Side-chain preferences of an antibody Fv against a bacterial DUF5659 protein

A glutamate on a strand of the target offers a negative charge at a site otherwise rich in lysines, with a leucine and an isoleucine providing hydrophobic surface nearby. The target is a DUF5659 domain-containing protein from Bacteria, and the sequence shown may be a single domain of it. The binder is an antibody Fv, examined here as a ranked series of variants. All structures and effects on binding come from computational prediction, and none from laboratory measurement.

Target sequence: MKPDKIKNNHITTDDLAFSAYLKMKGYLLIKSDQKKSKSTFTFEVDEDVSQLKVEFINSEFVKFYNEMRNLKKMISVK

Starting design: VH: QITLKESGPTLVKPTQTLTLTCTFSGFSLSTKVSSASWIRQPPGKALEWLASIYKDGITNNNPSLKSRLTVTKDTSKNQVVLTMTNMDPVDTATYYCARRTFGGGGASGMDVWGQGTLVTVSS VL: DIQMTQSPSSLSTSVGDRVTITCRASQGIYKRLAWYQQKPGKAPKLLIYAASTLQSGVASRFSGSGSGTDFTFTISSLQPEDVATYFCQQYSNVLWTFGQGTKLEIK

This is the structural model for those sequences.
């Protein structure tokens, strides 16, 4: 018999790349707060925040994001 | 026997405040519900999401109705309450409550709905 | 806002026929899409979530596919009890929106 779902966590982050990763994993975006200097995103997750961050850092998605940022820098200089 | 039931007035005059209650039976709001939502459907028209309240009390309101909507919950009564101010004839619709449970890996849909209650707004 | 556009708005076909309904999102939603069936006077019933995952207790003739902006709902062999209106719904951002619906009838 499986135990009842005991907890779901909410993660709030201002990291756009990590937020995109959470969306790609299928986690529900439940709140966004947009301020002049910073936007934050809140997700409903079923795993520990530290574990999700480690998965993200070790993923191919971080490589993709970094290369996209590098290309954007090249364009904006010109 | 798992059910949600909407209750409240079926006739409201323009400018009045509507209060609807969703009562959960056969399961606990505090343990089996990730979020509860209010959705309305004007006669012959598409469904419109109004607001949601999450297990920890966070709420989201449809921004087009944001200032008119308040959602609260009372887990001891197994109830979620919608308050909608300044009702207008265009707000005539069937109002539903629905629950979502956490699906693991982010799967989400509203899997249990109340039968709905028609609210008519007229003079 | 993410707008959901369904096609067709109505459809009339025969028992046993394959039915296809499409839903297009105005921006990418990955697989954060659900399909509902609604019969007259009744609440919607969840059929499919995450674009392609069949809800428990739902008949296997129903299926969904797609990712990004273009999604398809299929009934492999239409049954008389499938007469209803079908809606898609996105849950990718905090504002959830529904398609306008597809009314399905039998000839």
């Amino acid at each position: 018999m499986k135990p009842d779902k005991i907890k779901n966590n909410h993660i709030t982050t201002d990291d756009l790349a990590f937020s995109a990763y959470l969306k790609m994993k299928g986690y529900l975006l439940i709140k966004s707060d947009q301020k002049k200097s910073k936007s934050t995103f809140t997700f409903e997750v079923d795993e520990d925040v530290s574990q999700l961050k480690v998965e993200f850092i070790n993923s191919e998605f971080v490589k993709f994001y970094n290369e996209m940022r590098n290309l954007k820098k090249m364009i904006s200089v010109k | 026997q798992i059910t949600l039931k909407e209750s409240g007035p079926t006739l409201v005059k323009p400018t009045q405040t509507l209060t609807l209650t969703c009562t959960f039976s056969g399961f606990s709001l505090s343990t089996k519900v990730s979020s509860a939502s209010w959705i309305r459907q004007p006669p012959g028209k598409a469904l419109e999401w109004l607001a949601s309240i999450y297990k920890d009390g966070i709420t989201n309101n449809n921004p087009s109705l944001k200032s008119r909507l308040t959602v609260t919950k009372d887990t001891s009564k197994n109830q979620v309450v919608l308050t909608m101010t300044n009702m207008d004839p265009v707000d005539t619709a069937t109002y539903y409550c629905a629950r979502r449970t956490f699906g693991g890996g982010g799967a989400s849909g509203m899997d249990v709905w109340g039968q709905g209650t028609l609210v008519t707004v007229s003079s | 806002d993410i707008q959901m556009t369904q096609s067709p708005s109505s459809l009339s076909t025969s028992v046993g026929d394959r039915v296809t309904i499409t839903c297009r999102a105005s921006q990418g939603i990955y697989k954060r899409l659900a399909w509902y069936q609604q019969k007259p006077g009744k609440a919607p019933k969840l059929l499919i979530y995450a674009a392609s995952t069949l809800q428990s207790g739902v008949a296997s003739r129903f299926s969904g596919s797609g990712s990004g902006t273009d999604f398809t709902f299929t009934i492999s062999s239409l049954q008389p009890e499938d007469v209803a209106t079908y809606f898609c719904q996105q849950y990718s951002n905090v504002l959830w929106t529904f398609g306008q619906g597809t009314k399905l009838e039998i000839k």

Residues are numbered sequentially along each chain, without an antibody numbering scheme, and the binder's are marked heavy or light. In the starting design, which is the initial running best, heavy R100 forms a salt bridge with that glutamate, target E44. CDR-H2 meets target H10 and I30, CDR-L3 lies along the target strand from L28 to K31, and CDR-L1 reaches target K23 in a helix.

The first trial makes the substitution heavy N60D in CDR-H2, where the asparagine hydrogen-bonds to the backbone of target I30. The predicted outcome is a less stable complex, and the starting design is kept. The variant cannot be placed on the target with confidence. Aspartate has nearly the shape of asparagine but is charged and lacks its donor group, so a lost hydrogen bond is a plausible cause.

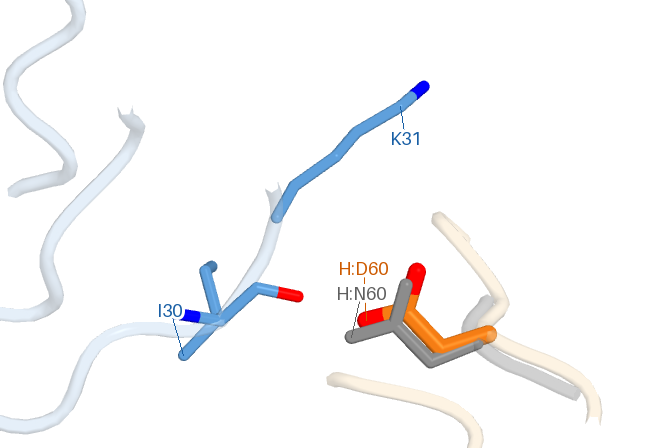
Heavy N60D laid onto the earlier design's pose, with the old side chain gray, the new one orange, and target I30 and K31 blue. Dashes in these pictures mark polar contacts in a single prediction; the text counts only contacts that most of the models share.

Heavy N60H replaces the same asparagine, the partner of the target I30 backbone, with histidine. Binding is expected to decrease relative to the running best, and no reliable pose emerges. Histidine can donate a hydrogen bond, but its ring may hold the donor at an unsuitable distance or angle.

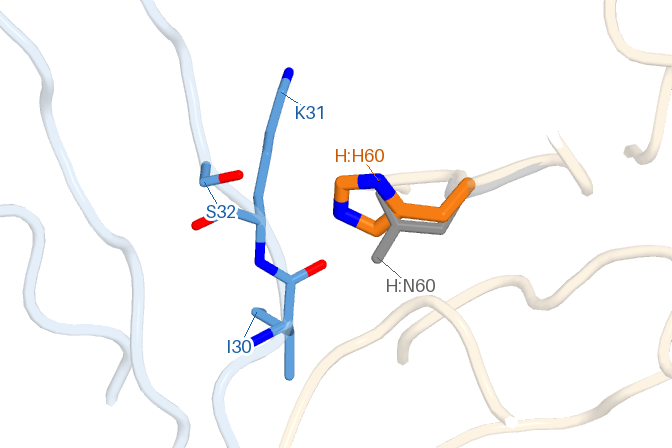
Heavy N60H laid onto the earlier design's pose, beside target I30, K31 and S32.

Also in CDR-H2, heavy Y54I changes a tyrosine that rests against target I30. With this substitution, the binder is predicted to hold the target less firmly. Its placement is uncertain, though a short, branched side chain probably cannot cover the surface that a flat ring does.

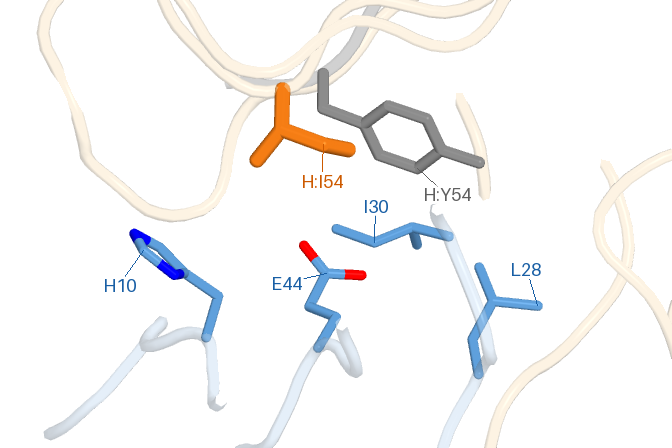
Heavy Y54I with target H10, L28, I30 and E44.

Light Y91I makes the same exchange in CDR-L3, at a tyrosine in contact with target L28. Here, modelled binding gets worse, and the variant has no dependable pose. The ring may help to shape the binder's surface around that leucine in a way that isoleucine cannot.

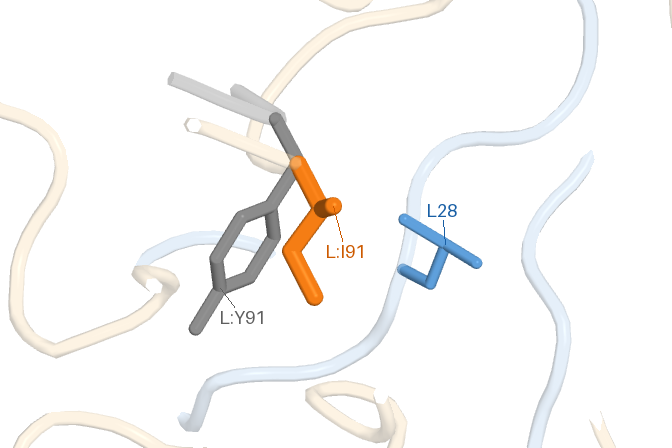
Light Y91I beside target L28.

In CDR-H3, heavy F102Q replaces a phenylalanine that lies against target N8 and E44. The computed stability of the complex is about unchanged, and the substitution is not carried forward. The glutamine finds no lasting contact, and heavy S34 loses its hydrogen bond to target E44. Meanwhile, heavy D56 meets target N9, and heavy G106 forms a backbone hydrogen bond with target G26. These gains may offset the losses, or the ring may contribute little to begin with.

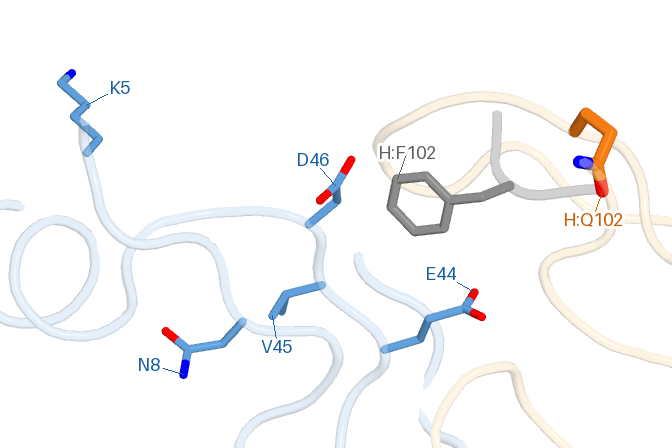
Heavy F102Q with target K5, N8, E44, V45 and D46.

Heavy Y54W puts tryptophan in place of the tyrosine against target I30. Binding is expected to fall below that of the running best, with no trustworthy pose to inspect. Taken with the isoleucine variant, this suggests that the position depends on size and shape, and that hydrophobic or aromatic character alone is insufficient.

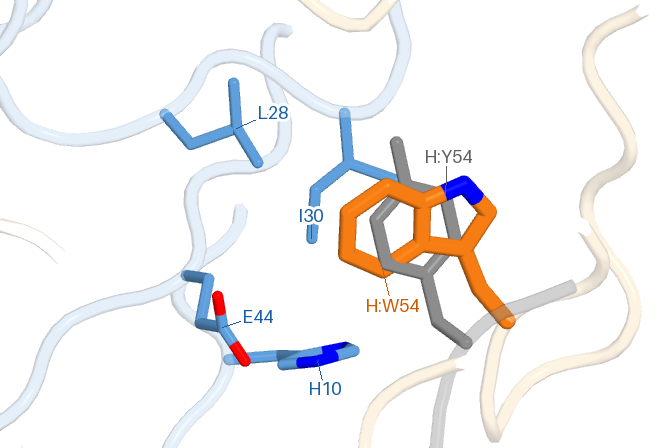
Heavy Y54W with target H10, L28, I30 and E44.

Heavy I58N alters a CDR-H2 isoleucine that only grazes target H10, I30 and K31. The binder is predicted to grip the target less firmly, and its position is unresolved. Such light contacts hardly explain the result, although the isoleucine may shelter the edge of the interface or support its own loop.

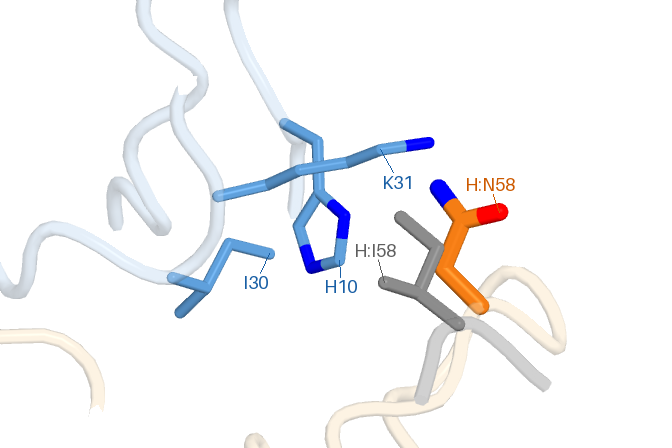
Heavy I58N near target H10, I30 and K31.

Heavy S108R introduces a long, positive side chain at a CDR-H3 serine that has no consistent contact with the target. Predicted binding stays about where it was, and the serine is retained. The arginine finds no regular partner either, so it is probably accommodated away from the interface.

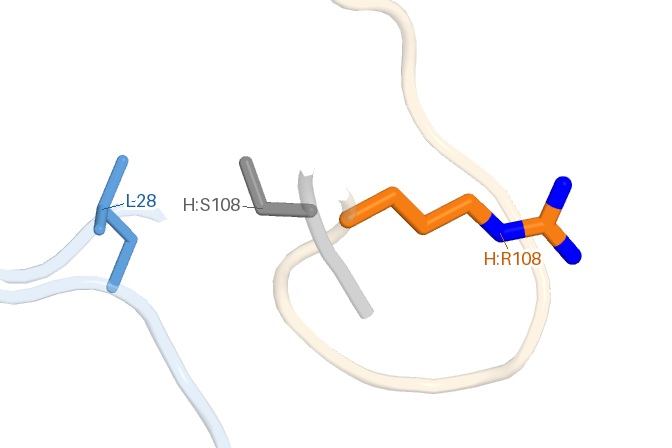
Heavy S108R shown with target L28.

Heavy N60W returns to the asparagine bonded to the backbone of target I30. The substitution is computed to destabilize the complex, and no pose can be assigned with confidence. Tryptophan is probably too bulky here. Since aspartate and histidine also rank below asparagine, a small, neutral amide appears best suited to this stretch of backbone.

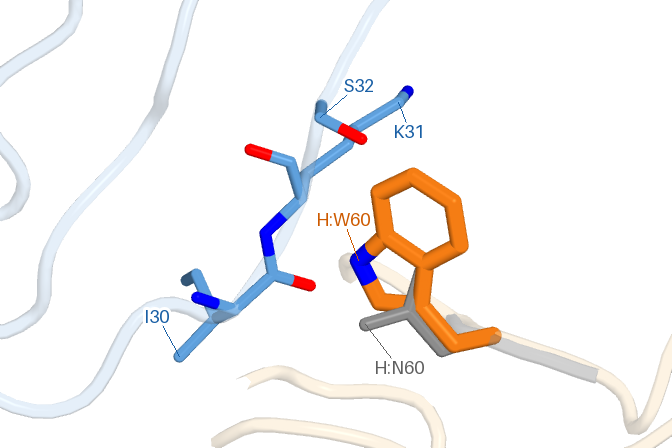
Heavy N60W laid onto the earlier design's pose, beside target I30, K31 and S32.

Heavy S108G removes the side chain of the CDR-H3 serine that lacks a regular target partner. Binding is expected to stay roughly level, so the starting design remains the running best. The glycine makes no persistent contact, though heavy G106 gains a backbone hydrogen bond with target G26. The similar standing of glycine, serine and arginine implies that this side chain matters little.

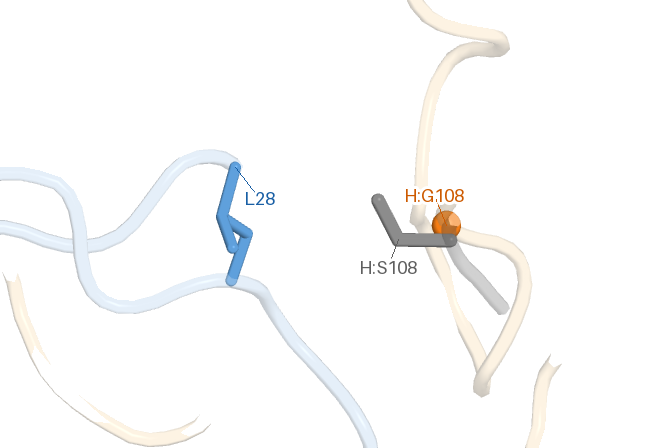
Heavy S108G shown with target L28.

Heavy F102R exchanges the phenylalanine against target N8 and E44 for arginine. With it, the binder is predicted to hold the target more firmly, and the variant becomes the running best. The arginine itself settles on no target residue. Heavy Y54 gains contact with target E44 and heavy D56 with target N9, while the hydrogen bond from heavy S34 to target E44 disappears. Because glutamine also removes the ring but brings no benefit, longer-range attraction to target E44 and D46 is a possible explanation, though the arginine shows no salt bridge.

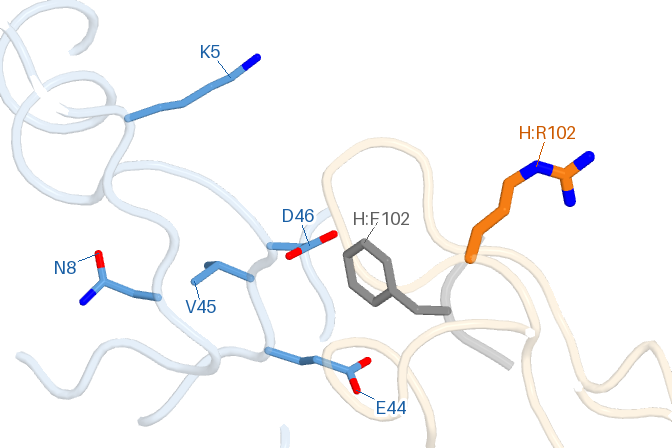
Heavy F102R with target K5, N8, E44, V45 and D46.

On that background, heavy G106I adds a branched side chain to a CDR-H3 glycine whose backbone hydrogen-bonds to that of target G26. Modelled binding gets better, and the substitution joins heavy F102R in the running best. The isoleucine only brushes target K25 and G26, but its neighbour, heavy A107, now lies against target L28. The benefit may therefore come from a shift of the loop toward that hydrophobic residue.

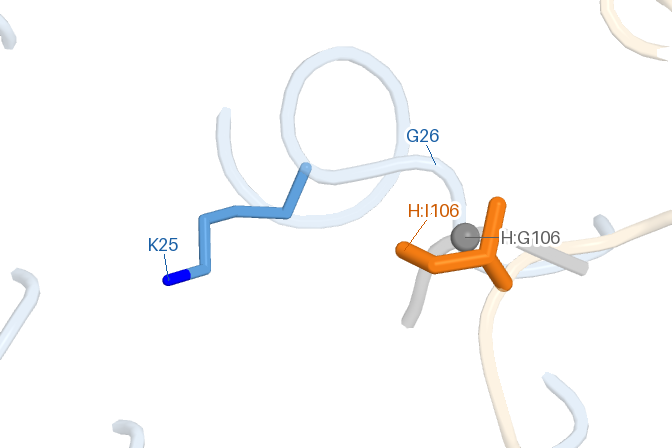
Heavy G106I beside target K25 and G26.

Light R32F changes a CDR-L1 arginine that leans on target K23 and hydrogen-bonds to its backbone, with the positive charges close together. The predicted outcome is a more stable complex, and this substitution is also carried forward. The phenylalanine sits against target K23, G26 and Y27. Elsewhere, heavy K55 contacts target N8 and bonds to its backbone, and heavy I58 meets target K31, while heavy Y54 parts from target E44 and heavy D56 from target N9. The ring probably relieves charge repulsion while covering more of the surface where the helix ends.

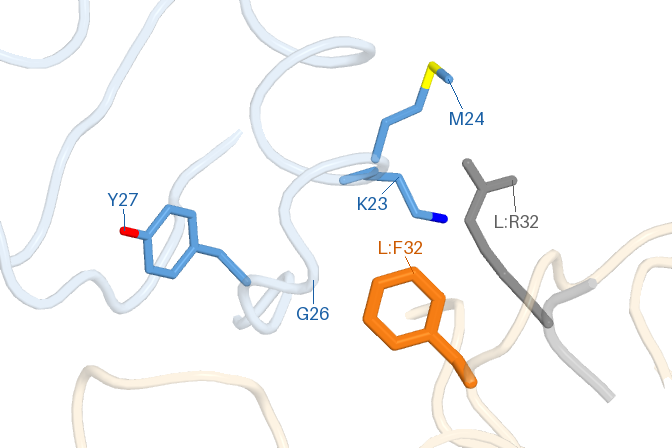
Light R32F with target K23, M24, G26 and Y27.

Light F32Q replaces that phenylalanine, which spans target K23, G26 and Y27, with a neutral amide. Binding is expected to decrease relative to the running best, so phenylalanine stays. Glutamine restores the hydrogen bond to the target K23 backbone, heavy Y54 regains target E44, and light Y91 closes on target L28. However, heavy K55 releases target N8, and heavy I58 releases target K31. As both side chains are uncharged, the ring's packing seems to be worth more than the hydrogen bond.

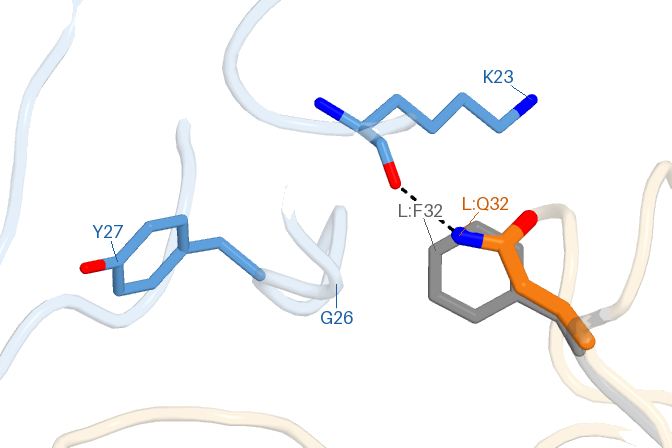
Light F32Q with target K23, G26 and Y27.

Light Y91A trims the CDR-L3 tyrosine, which in the running best makes only glancing contact with target L28. The binder is predicted to hold the target far less firmly. Alanine still skims that leucine, but hydrogen bonds are lost between heavy K55 and the target N8 backbone, and between the backbones of heavy G104 and target D46. Together with the isoleucine result, these heavy-chain effects suggest that the tyrosine supports the arrangement of the binding loops.

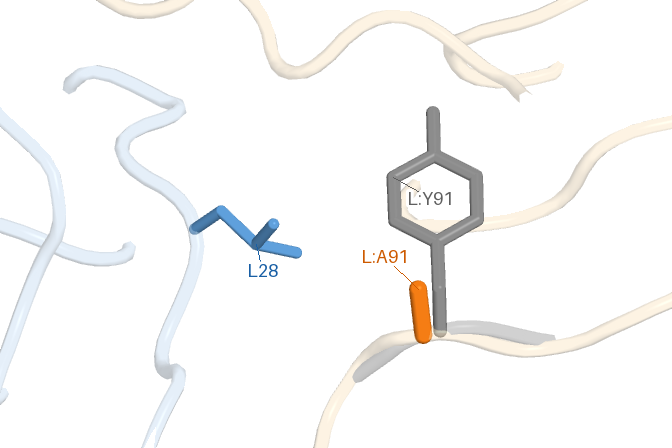
Light Y91A beside target L28.

Heavy G105W places tryptophan at a CDR-H3 glycine that lightly touches target G26, Y27, E44 and D46. In this case, computed binding gets much worse. The tryptophan lies against target K25 and Y27, and its backbone bonds to target D46, while heavy I106 gains a backbone bond with target G26. Yet heavy G104 loses its backbone bond with target D46, and heavy K55 no longer rests on target N8. Glycine may allow a close fit of the loop that the added contacts cannot make up for.

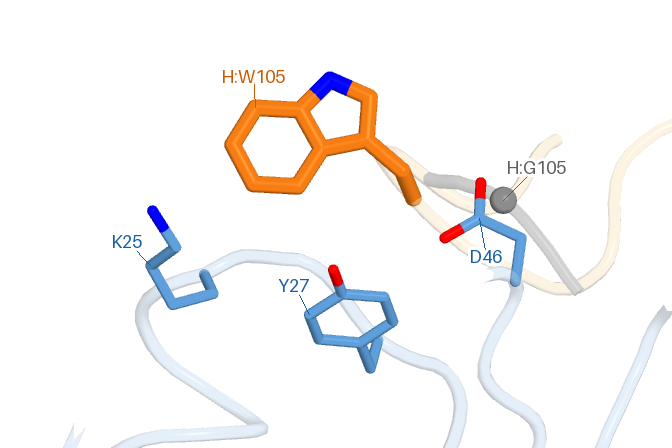
Heavy G105W with target K25, Y27 and D46.

Heavy L29H changes a CDR-H1 leucine with no sustained target contact. The substitution is predicted to destabilize the complex and is set aside. Histidine likewise has no regular partner on the target. Light Y91 gains contact with target L28, but the hydrogen bonds from heavy K55 to target N8 and from heavy G104 to target D46 are lost. A leucine here commonly points into the antibody domain, so a polar ring may unsettle the neighbouring loops.

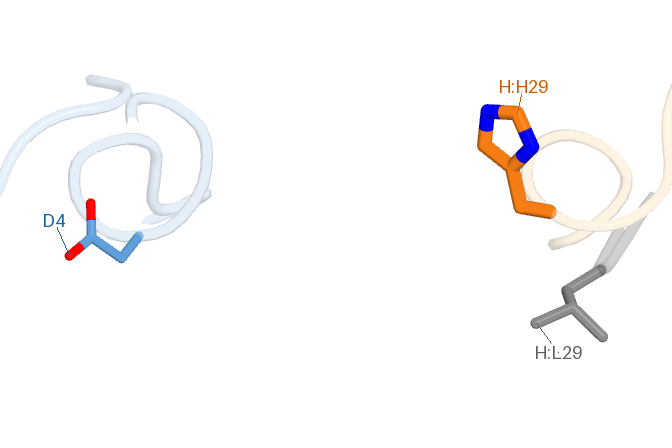
Heavy L29H shown with target D4.

Heavy Y54L substitutes leucine for the CDR-H2 tyrosine resting on target I30. Binding is expected to drop far below that of the running best. Leucine contacts both target I30 and E44, and light Y91 meets target L28, but heavy K55 loses its hold on target N8 and heavy I58 leaves target K31. With isoleucine and tryptophan also disfavoured, the particular shape of tyrosine, and perhaps its hydroxyl, appears to position the rest of CDR-H2.

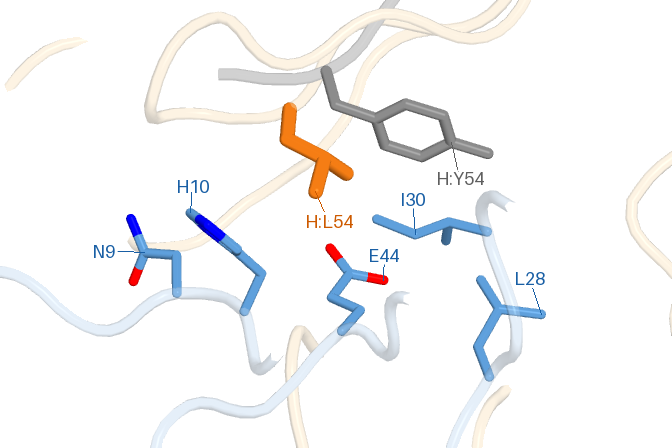
Heavy Y54L with target N9, H10, L28, I30 and E44.

The best design overall combines heavy F102R, heavy G106I and light R32F. Its predicted binding is far better than that of the starting design, and its interface is modelled with moderate confidence.

Final design: VH: QITLKESGPTLVKPTQTLTLTCTFSGFSLSTKVSSASWIRQPPGKALEWLASIYKDGITNNNPSLKSRLTVTKDTSKNQVVLTMTNMDPVDTATYYCARRTRGGGIASGMDVWGQGTLVTVSS VL: DIQMTQSPSSLSTSVGDRVTITCRASQGIYKFLAWYQQKPGKAPKLLIYAASTLQSGVASRFSGSGSGTDFTFTISSLQPEDVATYFCQQYSNVLWTFGQGTKLEIK

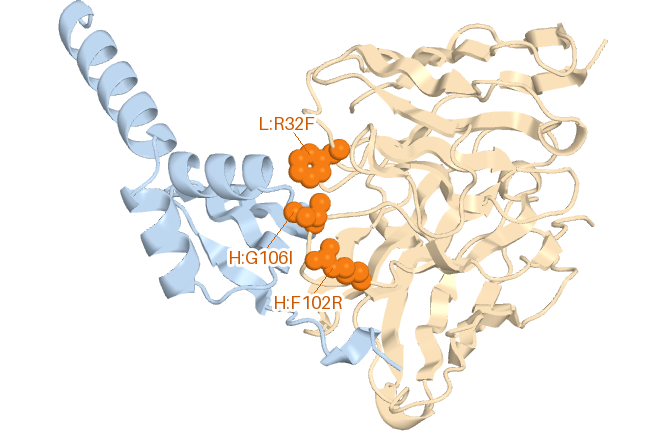
The whole final complex, with the target pale blue, the binder pale orange, and the side chains that differ from the start as orange spheres.

The predictions favour a binder that covers the target strand from L28 to K31 with hydrophobic side chains and surrounds it with well-placed polar bonds. Light W96 and heavy A107 meet target L28, heavy Y54 and light V94 meet target I30, and heavy I58 meets target K31. Around them, heavy R100 pairs with target E44, heavy D56 bonds to target H10, and light S92 bonds to target K23. Much of the remaining recognition is of target backbone: N8 by heavy K55, I30 by heavy N60, D46 by heavy G104, G26 by heavy A107 and M24 by light Y30. Many of these binder positions are never varied, so their importance is inferred from the structure alone.

Among the positions varied, the predictions favour tyrosine at heavy 54 and light 91, asparagine at heavy 60, isoleucine at heavy 58, and an uncharged aromatic ring at light 32. In CDR-H3 they prefer arginine at heavy 102 and isoleucine at heavy 106, which in the final model touch target I6 and G26 respectively, while heavy 108 is tolerant. They argue against a positive charge beside target K23, a bulky replacement for heavy G105, and polar replacements for heavy L29 or I58, even though a residue such as heavy L29 has no regular contact with the target.